# Side chains at a nanobody interface with ribosome-binding factor A

The target is ribosome-binding factor A from the Parcubacteria group. The site spans several β-strands and their neighbouring helices, offering exposed backbone, nonpolar patches and charged side chains.

Target sequence: MKTTKAEKMREAIRHAAAEFMAEASNRTSLVTVTNVHLAKRGDSATVLITVFPDDKEKEALEFASRQGGALRDFISKRISLQRVPYISFALDVGEKNRQKLDELSNS

Starting nanobody: QVQLVESVGGLVQPGDSLRLSCAASGPNFDRYSMAWFRQVPGKEREFVSHIFPSGLTYYADSVEGRFTISRDSAKRTVYLQMNTLAPEDTAAYYCAATDGGTYASDYQEFVDSWGQGTLVTVSS

Folding the sequences together gives this model.
């Protein structure tokens, strides 16, 4: 599998997820899509998010976890994919850990 | 709803390795996020590792580099390979599954199904 096709699919999903979450962000928290992890076969994707403020992470993740089907429908209407992958959501622990390390380095 | 059964744990020496497995029954195994948690008596259950349907993995800081989570779709099984075990790894280990969703390490109420738990003891 060529990295260019997978990269285009990943970015298309990331962009659609970001649009979807922006439309849903009339809530008490800011949810940002930071990355998408695509399975090697392209049949599933994990959308990585960060949440501000931190004390809203649980609520936002609970909301997002219920949105997989709605996001798949949103994607199917906006981008031409041969097959829309199964969607899951996760907190971006890499970004969360990077931010924590930056804070420690600045002290 | 998926049902989860962990392998038998064990008593091991510091520095030893042990592999846990968790067999899942029910439909749509490939759609579940699978995780391991552990609990020391008298403390809250804590996150160890999870693996998402896409293959993305996360680990608690205390086990990263020593533990490896993996899944085998054909066998409907998730594994936890535990290397370089230390006495602080002594705990009951629980397999967990979340359908279609995801969770942060601190939010156990997202878990749809838990295994019964299996005891791992690392002698001091």
């Amino acid at each position: 599998m060529k990295t260019t096709k997978a990269e285009k699919m990943r970015e298309a999903i990331r962009h659609a997820a970001a649009e979807f979450m922006a439309e849903a962000s009339n809530r008490t928290s800011l949810v940002t899509v930071t990355n998408v992890h695509l399975a090697k076969r392209g049949d599933s994707a994990t959308v990585l998010i960060t949440v501000f403020p931190d004390d809203k992470e649980k609520e936002a993740l609970e909301f997002a976890s219920r949105q997989g089907g709605a996001l798949r429908d949103f994607i199917s209407k906006r981008i031409s994919l041969q097959r829309v992958p199964y969607i899951s959501f996760a907190l971006d622990v890499g970004e969360k850990n990077r931010q924590k390390l930056d804070e420690l380095s600045n002290s | 709803q998926v049902q989860l059964v962990e392998s038998v744990g064990g008593l091991v020496q510091p520095g030893d390795s042990l592999r846990l497995s968790c067999a899942a029954s029910g439909p749509n195994f490939d759609r579940y996020s699978m995780a391991w948690f552990r609990q020391v008596p008298g403390k809250e259950r804590e996150f160890v590792s999870h693996i998402f349907p896409s293959g993305l993995t996360y680990y608690a800081d205390s086990v990263e580099g020593r533990f490896t989570i993996s899944r085998d779709s054909a066998k409907r099984t998730v594994y936890l390979q535990m290397n370089t075990l230390a006495p602080e790894d002594t705990a009951a280990y629980y397999c967990a599954a979340t359908d279609g969703g995801t969770y942060a390490s601190d939010y156990q109420e997202f878990v749809d199904s838990w295994g019964q738990g299996t005891l791992v003891t690392v002698s001091s």

Residues are numbered sequentially along each chain, not by an antibody scheme. All structures and binding effects here are computed, not measured. Every replacement is in the binder, and each mutant is built from and compared with the reference, the best design so far.

## L56S/G100I/E109D

Q: Does L56S/G100I/E109D favour binding or disfavour it?

A: Disfavours it strongly, the prediction says, and no reliable pose emerges. In the reference, binder Leu56 rests on target His37 and Thr46, Gly100 makes a backbone hydrogen bond to target Tyr86, and Glu109 pairs with target Lys58. Shortening two side chains and crowding the glycine site could each contribute.

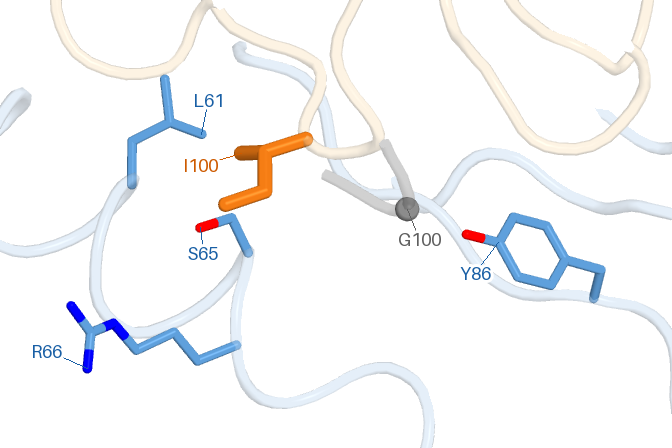
G100I laid onto the earlier pose near target Leu61, Ser65 and Tyr86, with the old residue gray, the new orange and the target blue. The close-ups each come from a single predicted structure, whose polar contacts are dashed; only those that persist from model to model count as bonds in the text.

## Y103G/A104S/S105Y

Q: Can you tell me if Y103G/A104S/S105Y compromises binding?

A: It doesn't; predicted binding strengthens, and this mutant becomes the reference. Binder Tyr103 only grazes target Leu61, whereas Gly103 bonds backbone to backbone with target Phe89. Ser104 keeps alanine's contact with target Leu91, and Tyr105 reaches target Val93. Glycine may let the loop approach the strand, though no replacement is isolated here.

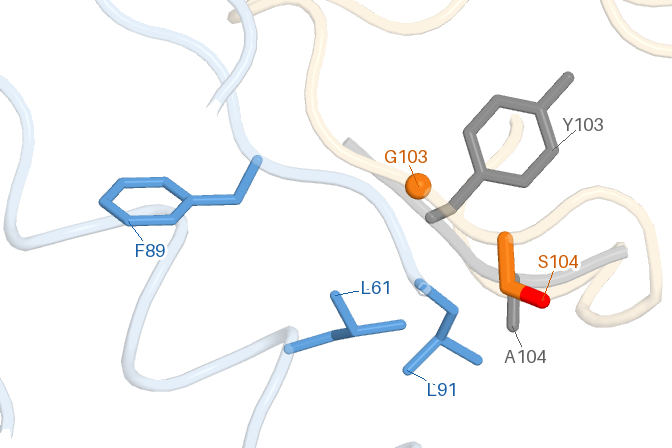
Y103G/A104S beside target Leu61, Phe89 and Leu91.

## Y105G

Q: Is Y105G positive, negative or null for affinity?

A: Positive, by prediction, so it joins the reference. Binder position 105 gives up target Val93 and Phe110 leaves target Lys58, while Ser54 gains packing on target Ser44. The ring is evidently dispensable. Extra loop flexibility may help, but the contacts alone do not explain the gain.

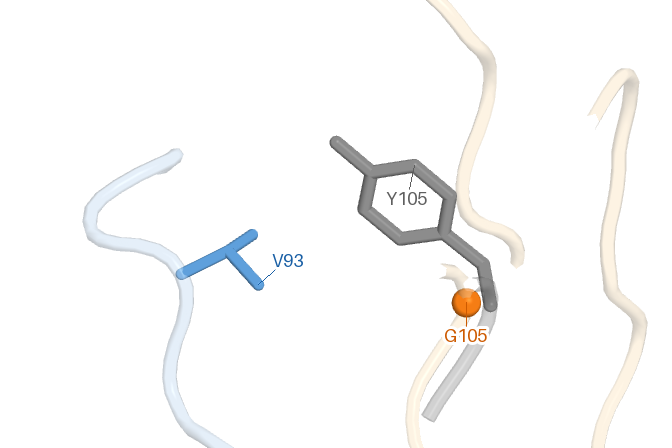
Y105G beside target Val93.

## L56W/G103R/Y107W

Q: Does L56W/G103R/Y107W help binding or hinder it?

A: It is predicted to hinder it greatly, leaving no credible pose. All three binder sites grow: Leu56 against target His37 and Thr46, Gly103 against target Phe89, and Tyr107, which hydrogen-bonds to target Glu57. Crowding is a plausible cause.

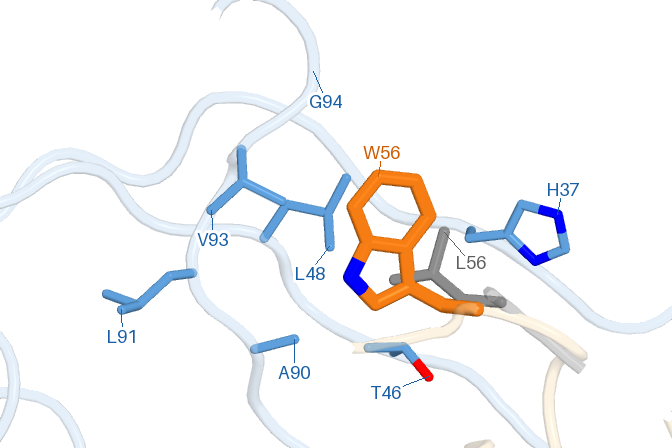
L56W near target His37, Thr46 and Leu48.

## Y107I

Q: Does Y107I compromise binding?

A: Yes, severely in the model. Binder Tyr107 hydrogen-bonds to target Glu57 and lies against Lys58 and Leu91; isoleucine holds no lasting contact. Binder Phe110 regains target Lys58, but Gly100 loses its bond to target Tyr86, and Ser54 and Thr102 shed some packing. Tyrosine's reach and polar tip seem to steady the wider interface.

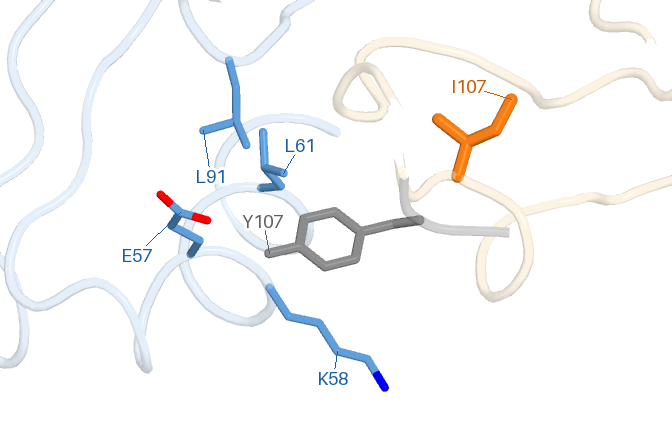
Y107I among target Glu57, Lys58, Leu61 and Leu91.

## F52Y/T102S

Q: How does F52Y/T102S rate for affinity?

A: Positive, according to the calculation, and both replacements enter the reference. Binder Tyr52 covers target Thr46 and Ala90 as phenylalanine does. Ser102, one methyl smaller than threonine, lets go of target Leu61 but keeps Ser65 and the hydrogen bond to Phe89's backbone. Binder Leu56 also gains target Leu48. The loops may settle more closely, but neither replacement can take sole credit.

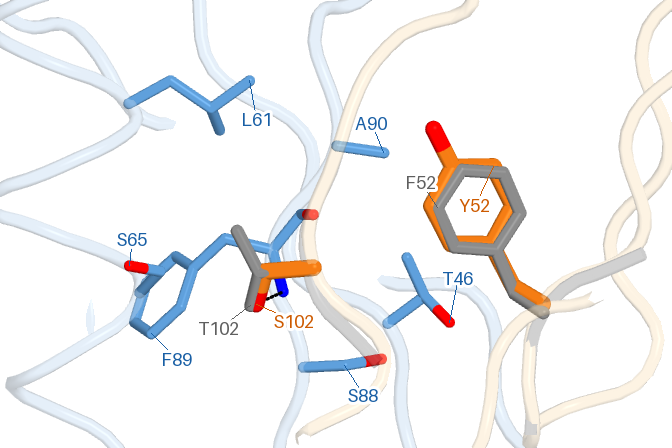
F52Y/T102S near target Thr46, Ser65, Phe89 and Ala90.

## G103N

Q: Does G103N favour binding or disfavour it?

A: Disfavours it heavily, as modelled. Binder Gly103's backbone bond to target Phe89 disappears, and asparagine merely brushes Leu61 and Phe89. Tyrosine also lacks that bond, suggesting that it needs glycine's small size or backbone freedom.

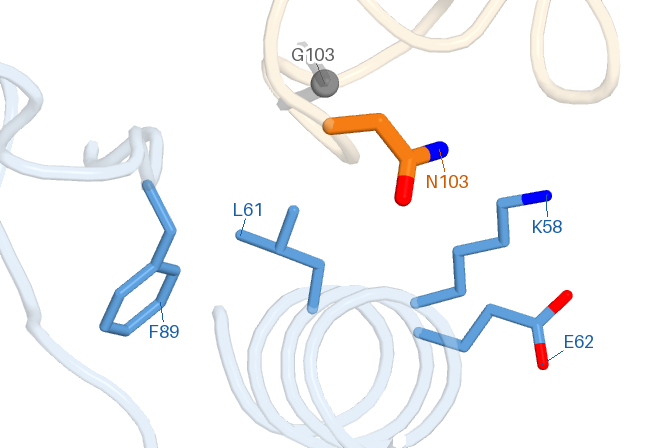
G103N near target Leu61 and Phe89.

## Y52F/S104Y

Q: Can you tell me if Y52F/S104Y compromises binding?

A: Yes, predicted binding weakens, and the reference stays. Binder Phe52 keeps target Thr46 and Ala90, and Tyr104 adds target Val93 to Leu91, but binder Leu56 loses target Leu48. That contact comes and goes with Tyr52, hinting at a link, although both comparisons include a second replacement.

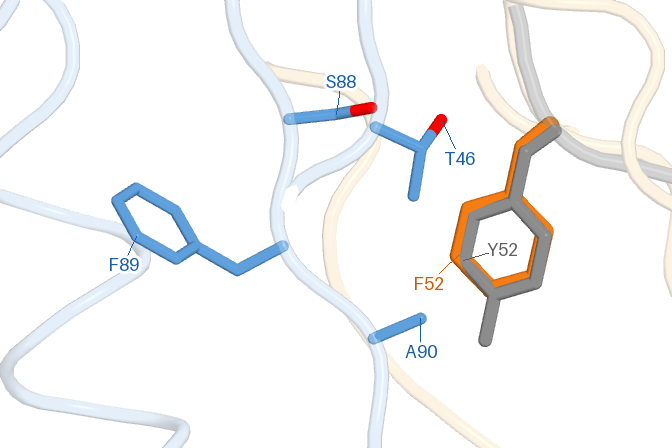
Y52F near target Thr46 and Ala90.

## R31V

Q: Is R31V positive, negative or null for affinity?

A: Strongly negative, by prediction. Binder Val31 still touches target Tyr86, as arginine does, yet distant contacts fail: binder Tyr58 and Ser104 let go of target Leu91, and Tyr107 loses its bond to target Glu57. Arginine's long side chain may help orient the whole nanobody.

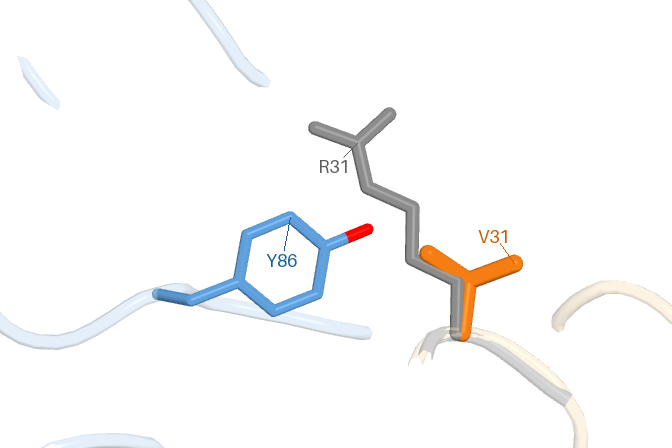
R31V beside target Tyr86, with the old binder laid onto the new pose.

## P53G/G103P/S104P

Q: Does P53G/G103P/S104P help binding or hinder it?

A: Computed binding is far poorer, with no dependable pose. In the reference, binder Pro53, Gly103 and Ser104 meet target Ser88, Phe89 and Leu91 respectively. Glycine loosens one loop, while prolines stiffen another and remove backbone NH donors, which probably suits a strand edge poorly.

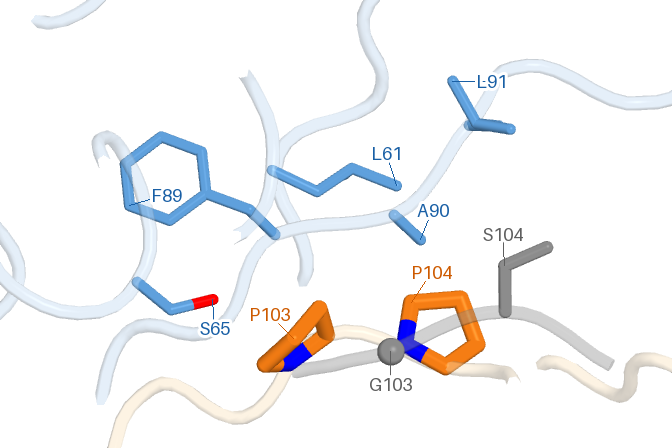
G103P/S104P along target Phe89, Ala90 and Leu91.

## Y58K/E109R/F110H

Q: Does Y58K/E109R/F110H compromise binding?

A: Yes, badly in the prediction, and the pose becomes uncertain. Binder Tyr58 normally bonds to target Leu91's backbone, and Phe110 covers target Leu61 and Glu62. Both give way to more polar residues, while Arg109 swaps a salt bridge with target Lys58 for likely repulsion.

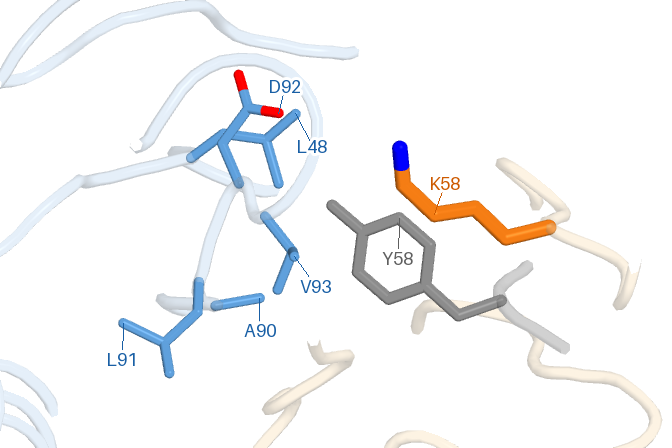
Y58K near target Leu91, Asp92 and Val93.

## L56Q/S102I/D106Q

Q: How does L56Q/S102I/D106Q rate for affinity?

A: Very negative, the model suggests, with no trustworthy pose. Glutamine puts a polar group where binder Leu56 meets target Leu48. Isoleucine removes binder Ser102's hydroxyl beside target Phe89, and Gln106 lacks the charge that pairs aspartate with target Lys96. Any of these could matter.

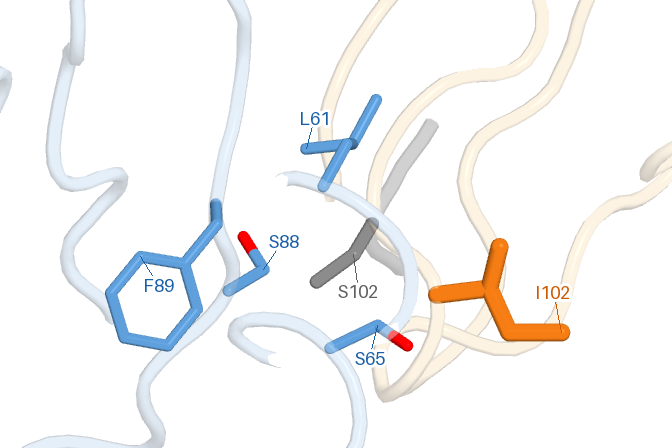
S102I laid onto the earlier pose near target Ser65 and Phe89.

## G55N/Y107F

Q: Does G55N/Y107F favour binding or disfavour it?

A: Disfavours it sharply, by calculation, and no pose is convincing. Phenylalanine lacks the hydroxyl that binder Tyr107 offers target Glu57. Binder Gly55 scarcely reaches target His37 but may shape its own loop, so the hydroxyl cannot be blamed alone.

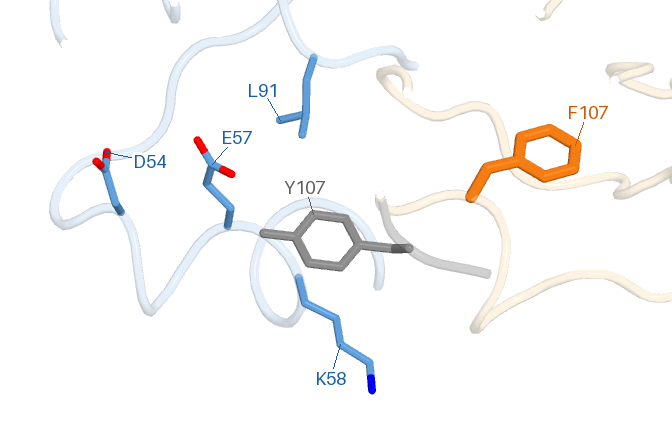
Y107F laid onto the earlier pose near target Glu57, Lys58 and Leu91.

## Y52R/S54V

Q: Can you tell me if Y52R/S54V compromises binding?

A: Yes, predicted binding falls steeply, without a reliable pose. Arginine replaces binder Tyr52's flat ring over target Thr46 and Ala90 with a flexible, charged chain. Valine lacks the hydroxyl of binder Ser54, which hydrogen-bonds to target His37 and Thr46. Both changes plausibly spoil the fit.

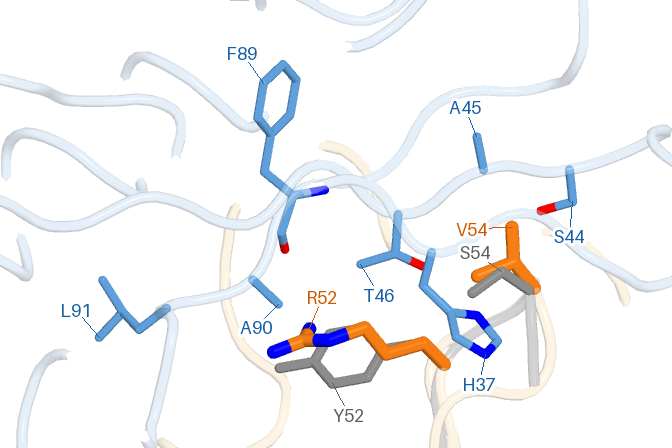
Y52R/S54V laid onto the earlier pose near target His37, Thr46 and Ala90.

## S54G/L56Y/Y107F

Q: Is S54G/L56Y/Y107F positive, negative or null for affinity?

A: Deeply negative in the model, which cannot place the binder with confidence. The mutant removes hydroxyls from binder Ser54 and Tyr107, partners of target His37 and Glu57 respectively, and puts a ring where binder Leu56 meets target Thr46 and Leu48. Lost hydrogen bonds and crowding may combine.

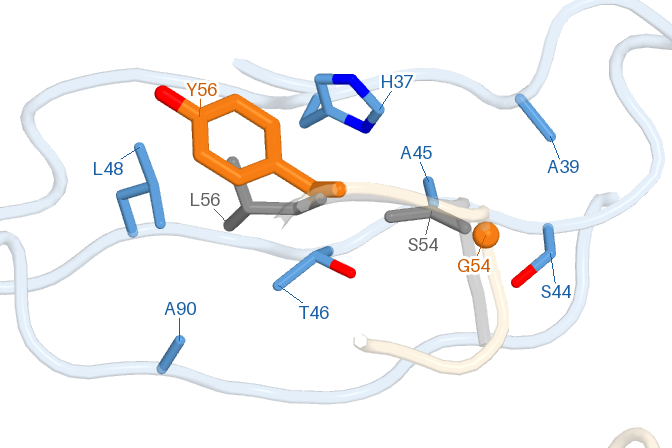
S54G/L56Y laid onto the earlier pose near target His37, Thr46 and Leu48.

## G103F/E109D

Q: Does G103F/E109D help binding or hinder it?

A: Predicted binding is much weaker, and the pose shifts. Binder Phe103 loses the backbone bond to target Phe89, and the shorter Asp109 hardly reaches target Lys58. Binder Tyr58, Ser104 and Tyr107 all lose contacts with target Leu91. Keeping the negative charge does not preserve the salt bridge here.

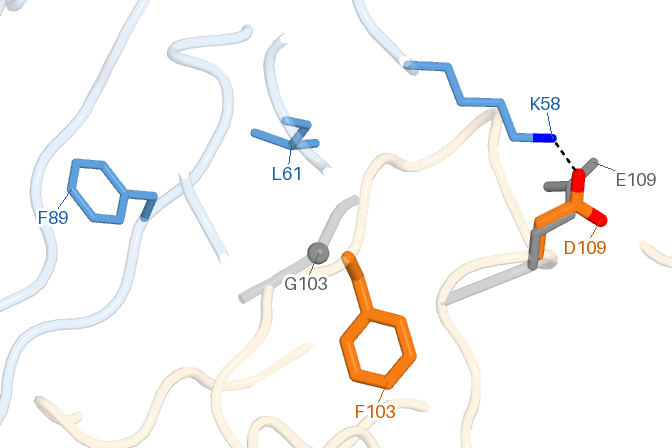
G103F/E109D near target Lys58, Leu61 and Phe89.

## G103N/Y107E

Q: Does G103N/Y107E compromise binding?

A: Yes, greatly by prediction, and no credible pose remains. Binder Asn103 is already costly alone, where it loses the bond to target Phe89. Glu107 also removes the ring against target Lys58 and Leu91 and may repel target Glu57.

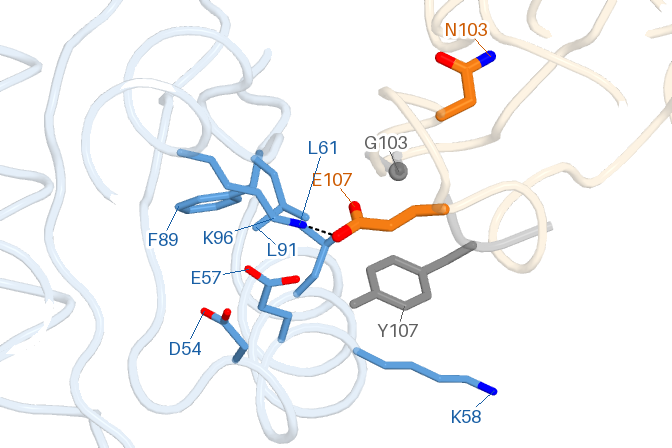
G103N/Y107E near target Glu57, Lys58, Phe89 and Leu91.

## The resulting design

The best design carries F52Y/T102S/Y103G/A104S/S105G. It is predicted to bind far better than the start, with moderate confidence in its interface.

Final sequence: QVQLVESVGGLVQPGDSLRLSCAASGPNFDRYSMAWFRQVPGKEREFVSHIYPSGLTYYADSVEGRFTISRDSAKRTVYLQMNTLAPEDTAAYYCAATDGGSGSGDYQEFVDSWGQGTLVTVSS

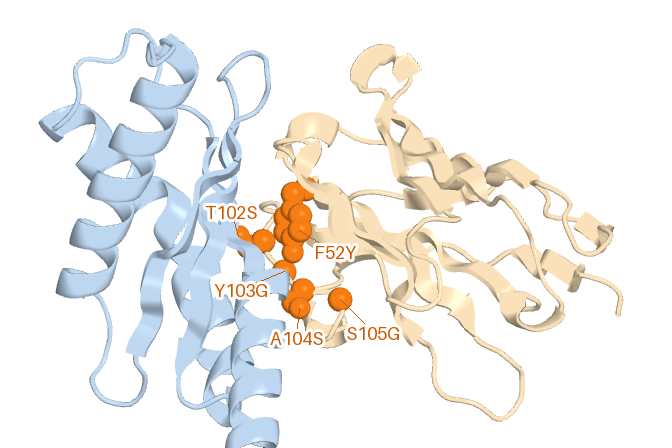
The whole final complex, with the target pale blue, the binder pale orange and side chains that differ from the start as orange spheres.

## What this target wants

The predictions favour small CDR3 residues along the target's strand: Gly100 bonding to target Tyr86, and Ser102 and Gly103 to target Phe89's backbone. Glycine also beats tyrosine at binder position 105. Single replacements give the clearest support for binder Gly103, for Tyr107 against target Glu57, Lys58 and Leu91, and for Arg31 against target Tyr86.

Other preferences rest on modelled contacts and combined replacements. In CDR2, these are an aromatic at 52 over target Thr46 and Ala90, a small hydroxyl at 54 for target His37 and Thr46, leucine at 56 near target Leu48, and tyrosine at 58 for target Leu91's backbone. In CDR3, acidic Asp106 and Glu109 meet target Lys96 and Lys58, while Phe110 covers target Leu61.

The predictions argue against adding a side chain at binder position 103, shortening Arg31 or giving up Tyr107's ring. Less certainly, they discourage removing interface hydroxyls, disturbing the salt bridges or adding bulk simply to gain a contact.